Minibinder edits against ribonuclease P protein

The target was the protein component of ribonuclease P from Chloroflexota.

Target sequence: MKLSRSQMMCRPSDFEEIFSQGSRYSCSIMTIWIKPNPNVPTKIGFSVNRKIGNSVNRNLVRRRLRESLRKLMPDQGWTLFISAKPIIVKRTFNQILSDLKNILFSHGVSL

Starting binder: GLSPEVKHLLRAFVAYFDMNDPDRPWDELIEELLRAESPEEVKALLDRFIAKNYPPGAETRMPRAEVERAKRDLLRQVRAQ

Structure prediction before any mutation:
Amino acid sequence: MKLSRSQMMCRPSDFEEIFSQGSRYSCSIMTIWIKPNPNVPTKIGFSVNRKIGNSVNRNLVRRRLRESLRKLMPDQGWTLFISAKPIIVKRTFNQILSDLKNILFSHGVSL
Amino acid sequence: GLSPEVKHLLRAFVAYFDMNDPDRPWDELIEELLRAESPEEVKALLDRFIAKNYPPGAETRMPRAEVERAKRDLLRQVRAQ
Repeated sequence: MKLSRSQMMCRPSDFEEIFSQGSRYSCSIMTIWIKPNPNVPTKIGFSVNRKIGNSVNRNLVRRRLRESLRKLMPDQGWTLFISAKPIIVKRTFNQILSDLKNILFSHGVSL
Repeated sequence: GLSPEVKHLLRAFVAYFDMNDPDRPWDELIEELLRAESPEEVKALLDRFIAKNYPPGAETRMPRAEVERAKRDLLRQVRAQ
């Protein structure tokens, strides 16, 4: 997936939809809401708040999440929101990718 | 406590603003909101948060007026549940 700016959640309705209709799953480093959305572009949102750390650490976490989703998500068919937990700064990129892969594949995501 | 439907609305409100103005303590607000037991308690929490984090004349990514409008819309939805 290219994960362009147009694939970022930006409307209040995007958030209302994912929290009311999405499946919620949590692991040690993040909570994920995911919903199938057939025949529309995949849309992605992140919460990486002040508890994670300074702006440098938060931007690194956002970059790693975006890169992981580029590798794992198809261009169409999903809406996904990720809330990072503070411990995520202690994980390597490969650990984040592996955790995301396991969650997403268990929810039926495939390329 | 408040219904699961109301809790979805609270999460959506906070997530939208957390993504668009992430330097405010939205993570603390949502924890308090999810423990609220009435729409009036939700309003009190939101009013206190806005007063502290969006004081008049502050330069913020989101204008206070937009947050106030979104608060009014949220409370209308919460009260309708």

All structures and binding outcomes here are in silico predictions from a model, not measurements.

Mutant 1. Q77→R changed a residue in the binder's fourth helix that only grazed target E16. The edit was predicted to be advantageous and entered the working design. R77 formed a salt bridge with E16, probably because arginine brought both reach and a complementary charge.

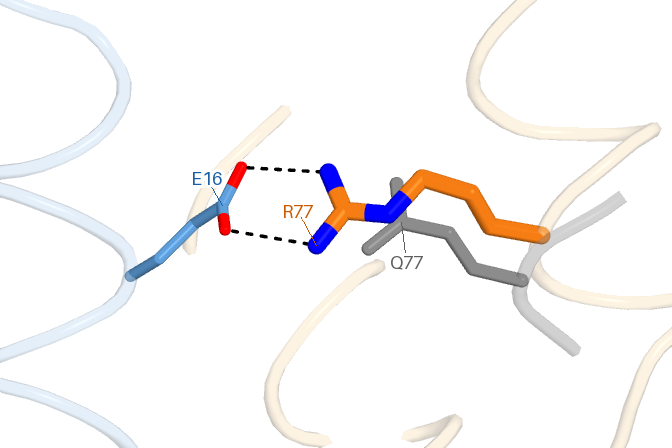
Q77→R beside target E16, with the old side chain in gray, the new one in orange and target residues in blue. Dashes in these pictures mark polar contacts in a single prediction; the text goes by what most predictions agree on, which may be fewer bonds.

Mutant 2. In A12→R/P22→G/D23→I/D27→S, binder A12 had rested against target F15 and E16, P22 had brushed R62, D23 had paired with R58, and D27 had contacted N49. The set was predicted to be severely damaging. No reliable binding arrangement emerged. Crowding at position 12 and loss of the D23 charge were both plausible causes.

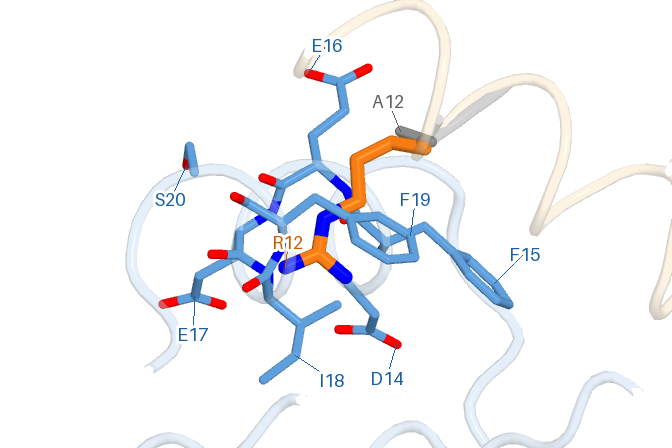
A12→R overlaid on the working design's pose, near target F15, E16 and F19.

Mutant 3. R77→Y replaced the arginine paired with target E16. It was predicted to be highly damaging, and the model could not place the binder with confidence. Tyrosine could not form the salt bridge, but neither had the original glutamine, so the bulky ring may also have fitted poorly.

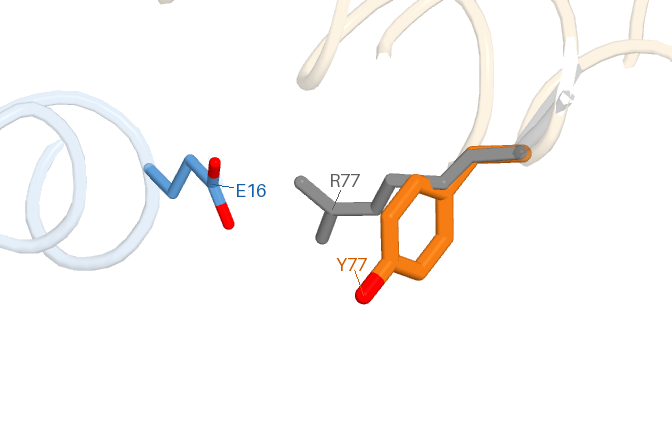
R77→Y overlaid on the working design's pose, beside target E16.

Mutant 4. Y16→E altered a first-helix residue lying against target R11, P12 and F15. The prediction was that it would be damaging. The glutamate still touched P12 and F15 but lost R11, while binder P25 gained contact with target R50. This largely nonpolar patch probably suited a ring better than a carboxylate.

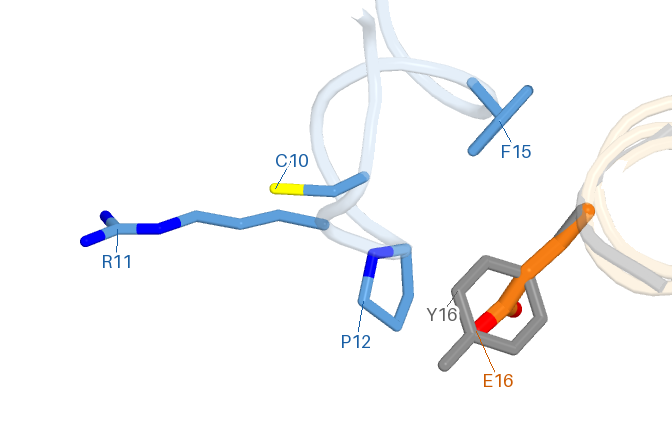
Y16→E with target R11, P12 and F15.

Mutant 5. A15→I enlarged a first-helix residue nestled against target F15, F19 and F81. This was predicted to be severely damaging, leaving no dependable pose. Although isoleucine is hydrophobic, the aromatic cluster apparently had room for little more than a methyl group.

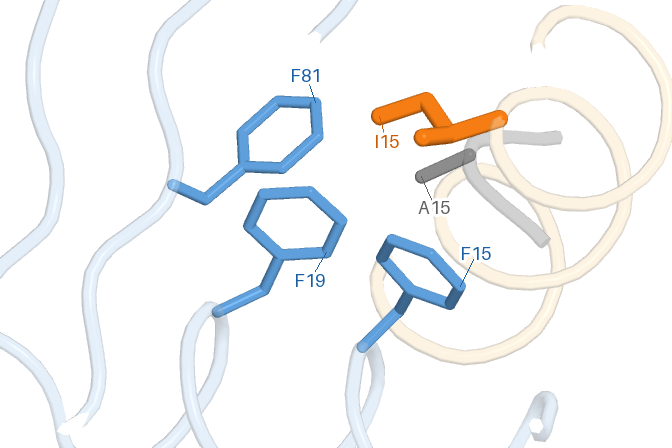
A15→I among target F15, F19 and F81.

Mutant 6. P25→G/D27→G changed a loop proline that skimmed target R50 and a second-helix aspartate set against target N49. Predicted to be advantageous, the pair joined the working design. The glycines made only light contacts, but binder D23 now lay against R58 and added a salt bridge to R62, and binder E28 gained contact with N49. Binder Y16 lost target R11, and binder E31 lost its salt bridge to K51. Extra flexibility may have let the acidic residues settle against the basic surface, though neither edit was tested alone.

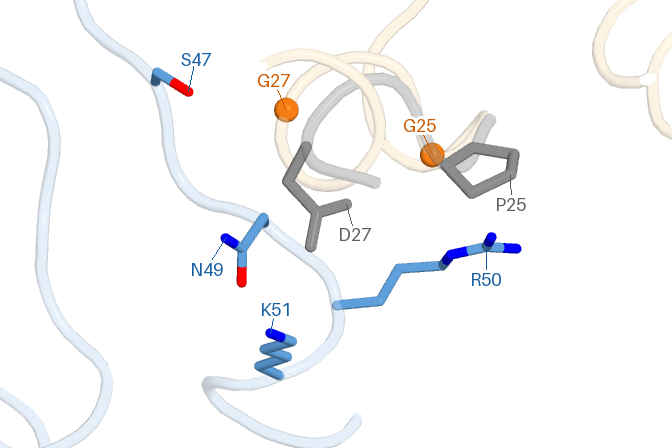
P25→G/D27→G near target S47, N49, R50 and K51.

Mutant 7. In A12→M/D18→L/R24→W/E28→F, binder A12 had contacted target F15 and E16, D18 had hydrogen-bonded to S47, and R24 had grazed R50. Binder E28 had made a salt bridge with R50 and hydrogen bonds to the R50 and K51 backbone. Together the edits were predicted to be very damaging, and the pose became uncertain. The hydrophobic replacements added bulk and could not supply those polar bonds, but no single edit could be blamed.

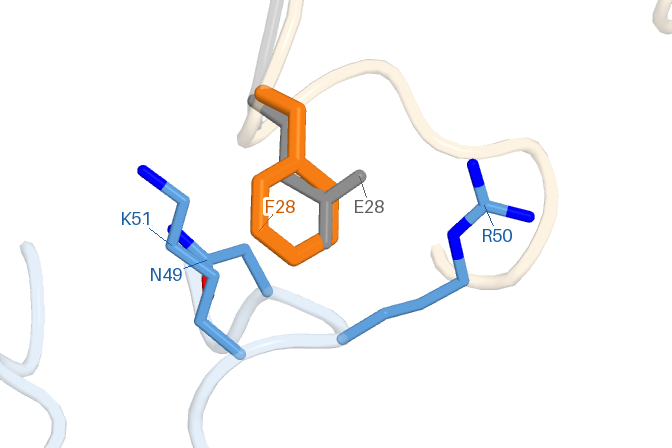
E28→F overlaid on the working design's pose, near target N49, R50 and K51.

Mutant 8. In H8→F/A12→G/M19→Q/G25→P, binder H8 had touched target F19 and S20 and hydrogen-bonded to the F19 backbone. A12 had contacted F15 and E16, M19 had lain against F15, G45 and F81, and G25 had skimmed R50. The combination was predicted to be severely damaging. No trustworthy complex resulted, perhaps because it removed a hydrogen bond, thinned the nonpolar packing and stiffened the loop at once.

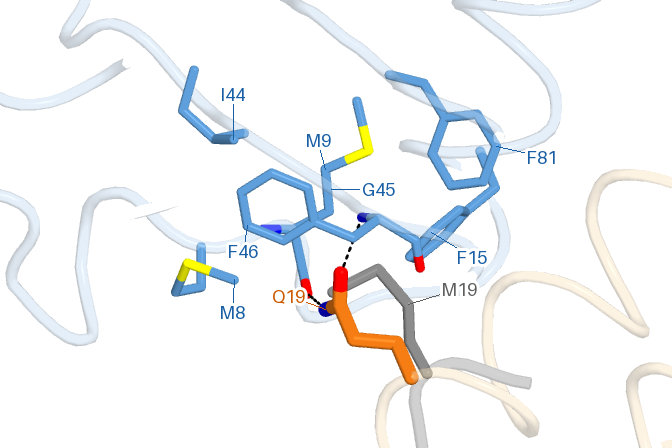
M19→Q with target F15, G45 and F81.

Mutant 9. H8→N changed only the histidine that met target F19 and S20. It was predicted to be tolerated, with no clear gain, and was not kept at this stage. Asparagine lost S20 but preserved the hydrogen bond to the F19 backbone, suggesting that the ring was dispensable. Elsewhere, small gains and losses appeared to balance.

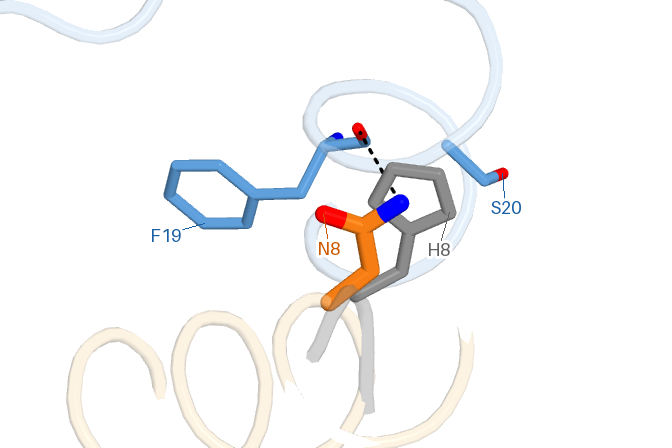
H8→N beside target F19 and S20.

Mutant 10. L9→E replaced a first-helix leucine at the fringe of target E16. The edit was predicted to be damaging. E9 made no lasting target contact, and the salt bridge from binder R77 to E16 disappeared. The new acid may have repelled E16 or competed for R77, or the leucine may simply have supported that pairing.

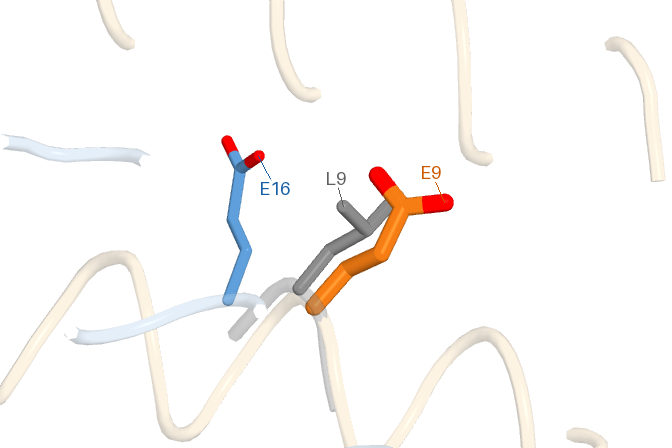
L9→E near target E16.

Mutant 11. In R11→K/R24→Q, binder R11 had lain against target F19 and W33, close to the like-charged target R24, while the binder's own R24 had brushed R50. The pair was predicted to be strongly damaging. K11 kept F19 but lost W33, and Q24 still only grazed R50. Arginine's flat guanidinium group may have suited the aromatic surface better than lysine's tip, although that edit was not isolated.

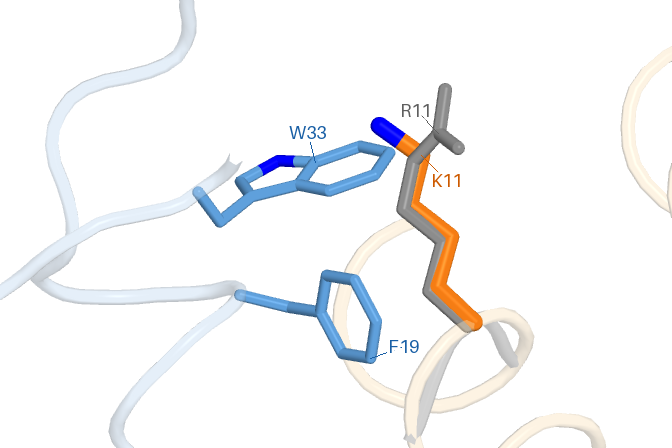
R11→K with target F19 and W33.

Mutant 12. R24→M altered only the binder loop residue that brushed target R50. It was predicted to be tolerated, and the working design stayed unchanged. M24 made a backbone hydrogen bond to R50 without evident benefit, so the position seemed not to need a positive charge.

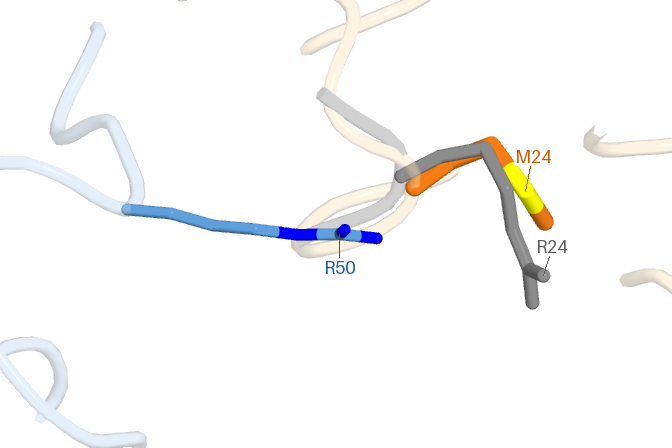
R24→M beside target R50.

Mutant 13. In P4→E/H8→N/R24→L/R61→S, binder P4 and R61 had made no persistent target contact, H8 had bonded to the target F19 backbone, and R24 had skimmed R50. The set was predicted to be advantageous and became the working design. E4 lightly touched target R24, N8 kept the backbone bond, L24 grazed R50, and S61 stayed clear. Binder Y16 regained target R11 and binder E31 again paired with K51, while binder M19 lost F81. A more negative binder may have suited this basic target. H8→N alone had been neutral, and the credit could not be assigned further.

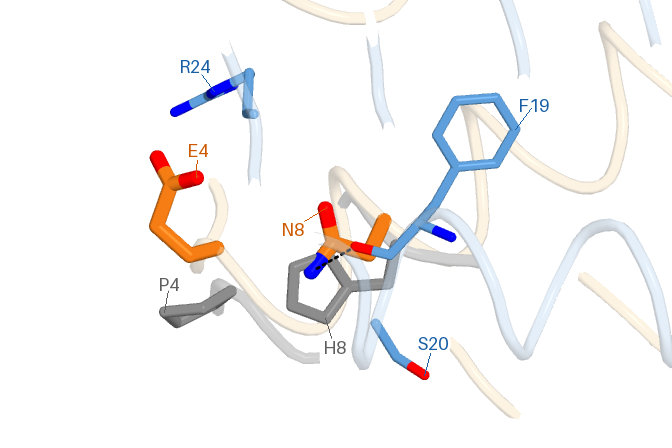
P4→E and H8→N with target F19, S20 and R24.

Mutant 14. L45→I/M62→K changed binder residues in the third helix and a loop, neither in steady contact with the target. The pair was predicted to be tolerated but was not retained. Both replacements also stayed off the interface, which probably explained the lack of effect.

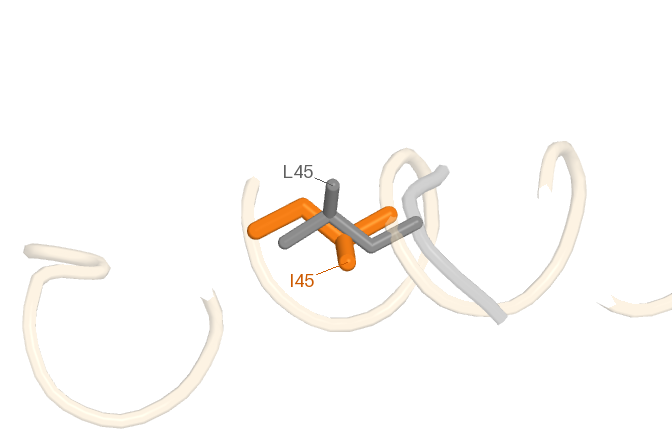
L45→I, with no target residue close enough to draw.

Mutant 15. S38→T altered a binder loop residue with no regular target contact. This too was predicted to be tolerated and was not carried forward. The chemically similar threonine likewise left the target untouched.

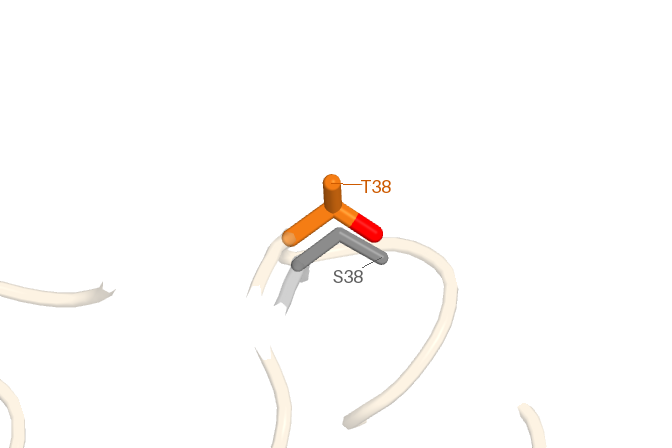
S38→T, with no target residue near enough to show.

Mutant 16. L9→Q/L24→V replaced binder leucines that lightly touched target E16 and R50, respectively. The prediction was for a severely damaging change. Q9 lost its contact, V24 still grazed R50, and the salt bridges from binder R77 to E16 and binder D23 to R62 both vanished. The R77 pairing had now failed with both polar replacements of L9, suggesting a supporting role for leucine. Branched valine may also have disturbed the loop beside D23.

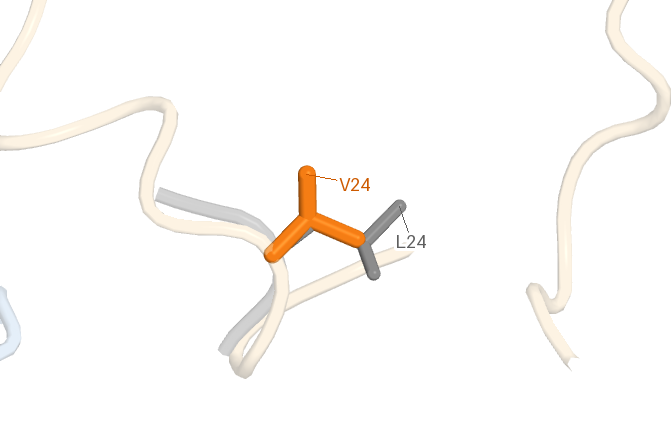
L24→V, with no target residue within drawing range.

Mutant 17. In Y16→P/M19→F, binder Y16 had covered target R11, P12 and F15, and M19 had lain against F15, G45 and F46. These edits were predicted to be highly damaging. The proline retained only F15, and the phenylalanine contacted target M8 and C10 instead of methionine's partners. Proline probably strained the helix, and the rigid ring may not have fitted where flexible methionine had.

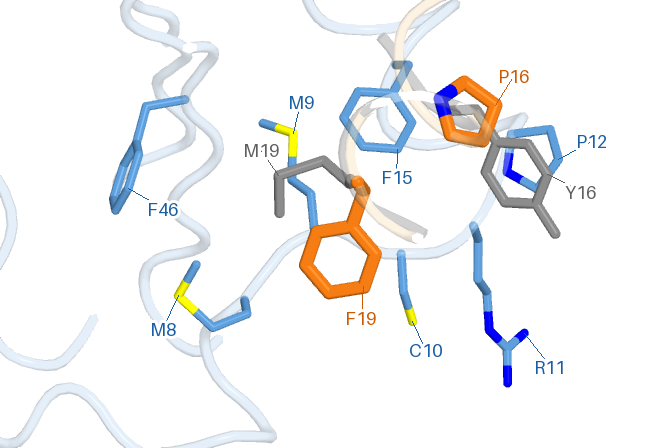
Y16→P/M19→F with target M8, C10, P12, F15 and F46.

Mutant 18. In N8→V/R11→E/D18→E/E28→V, binder N8 had bonded to the target F19 backbone, R11 had contacted F19 and W33, D18 had bonded to S47, and E28 had engaged R50 and K51. The set was predicted to be severely damaging. All the replacements still touched the target, but the hydrogen bonds from positions 8, 18 and 28, the R50 salt bridge and the W33 contact were gone. Mere contact apparently could not replace these specific interactions.

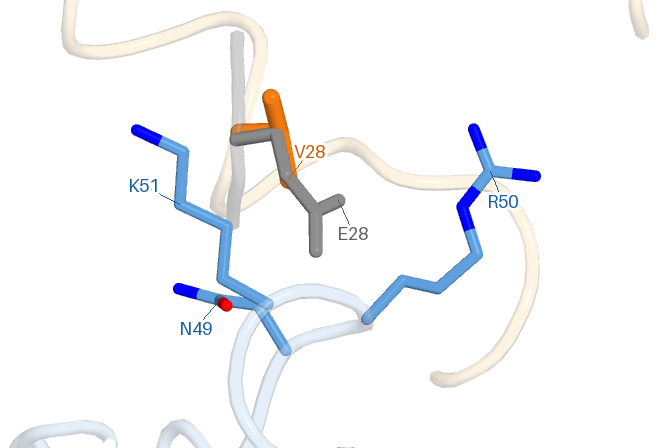
E28→V with target N49, R50 and K51.

The best design was mutant 13, predicted to bind far better than the start. It carried P4→E/H8→N/R24→L/P25→G/D27→G/R61→S/Q77→R.

Final binder: GLSEEVKNLLRAFVAYFDMNDPDLGWGELIEELLRAESPEEVKALLDRFIAKNYPPGAETSMPRAEVERAKRDLLRRVRAQ

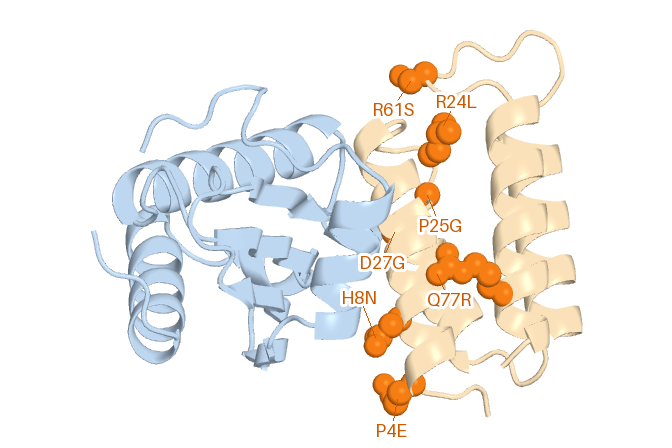
The final complex, with the target in pale blue, the binder in pale orange and side chains that differ from the start as orange spheres.

The predictions favored a first helix fitted closely to the target's aromatic patch around F15, F19 and F81. On the binder, that meant alanine at 15, tyrosine at 16 and a hydrogen-bond donor, histidine or asparagine, at 8. Alanine at 12, flexible methionine at 19 and arginine at 11 also seemed preferred, though these were changed only alongside other edits.

Around that patch, the predictions favored complementary polar groups: binder D18 for target S47, D23 for R58 and R62, E28 for R50 and the neighboring backbone, E31 for K51, and R77 for E16. Glycines at binder positions 25 and 27 helped as a pair. The changes to avoid were extra bulk at 15, an acid at 16, tyrosine at 77, polar replacements for L9 and, less certainly, proline in the first helix's contact region or hydrophobic replacements for the interface acids.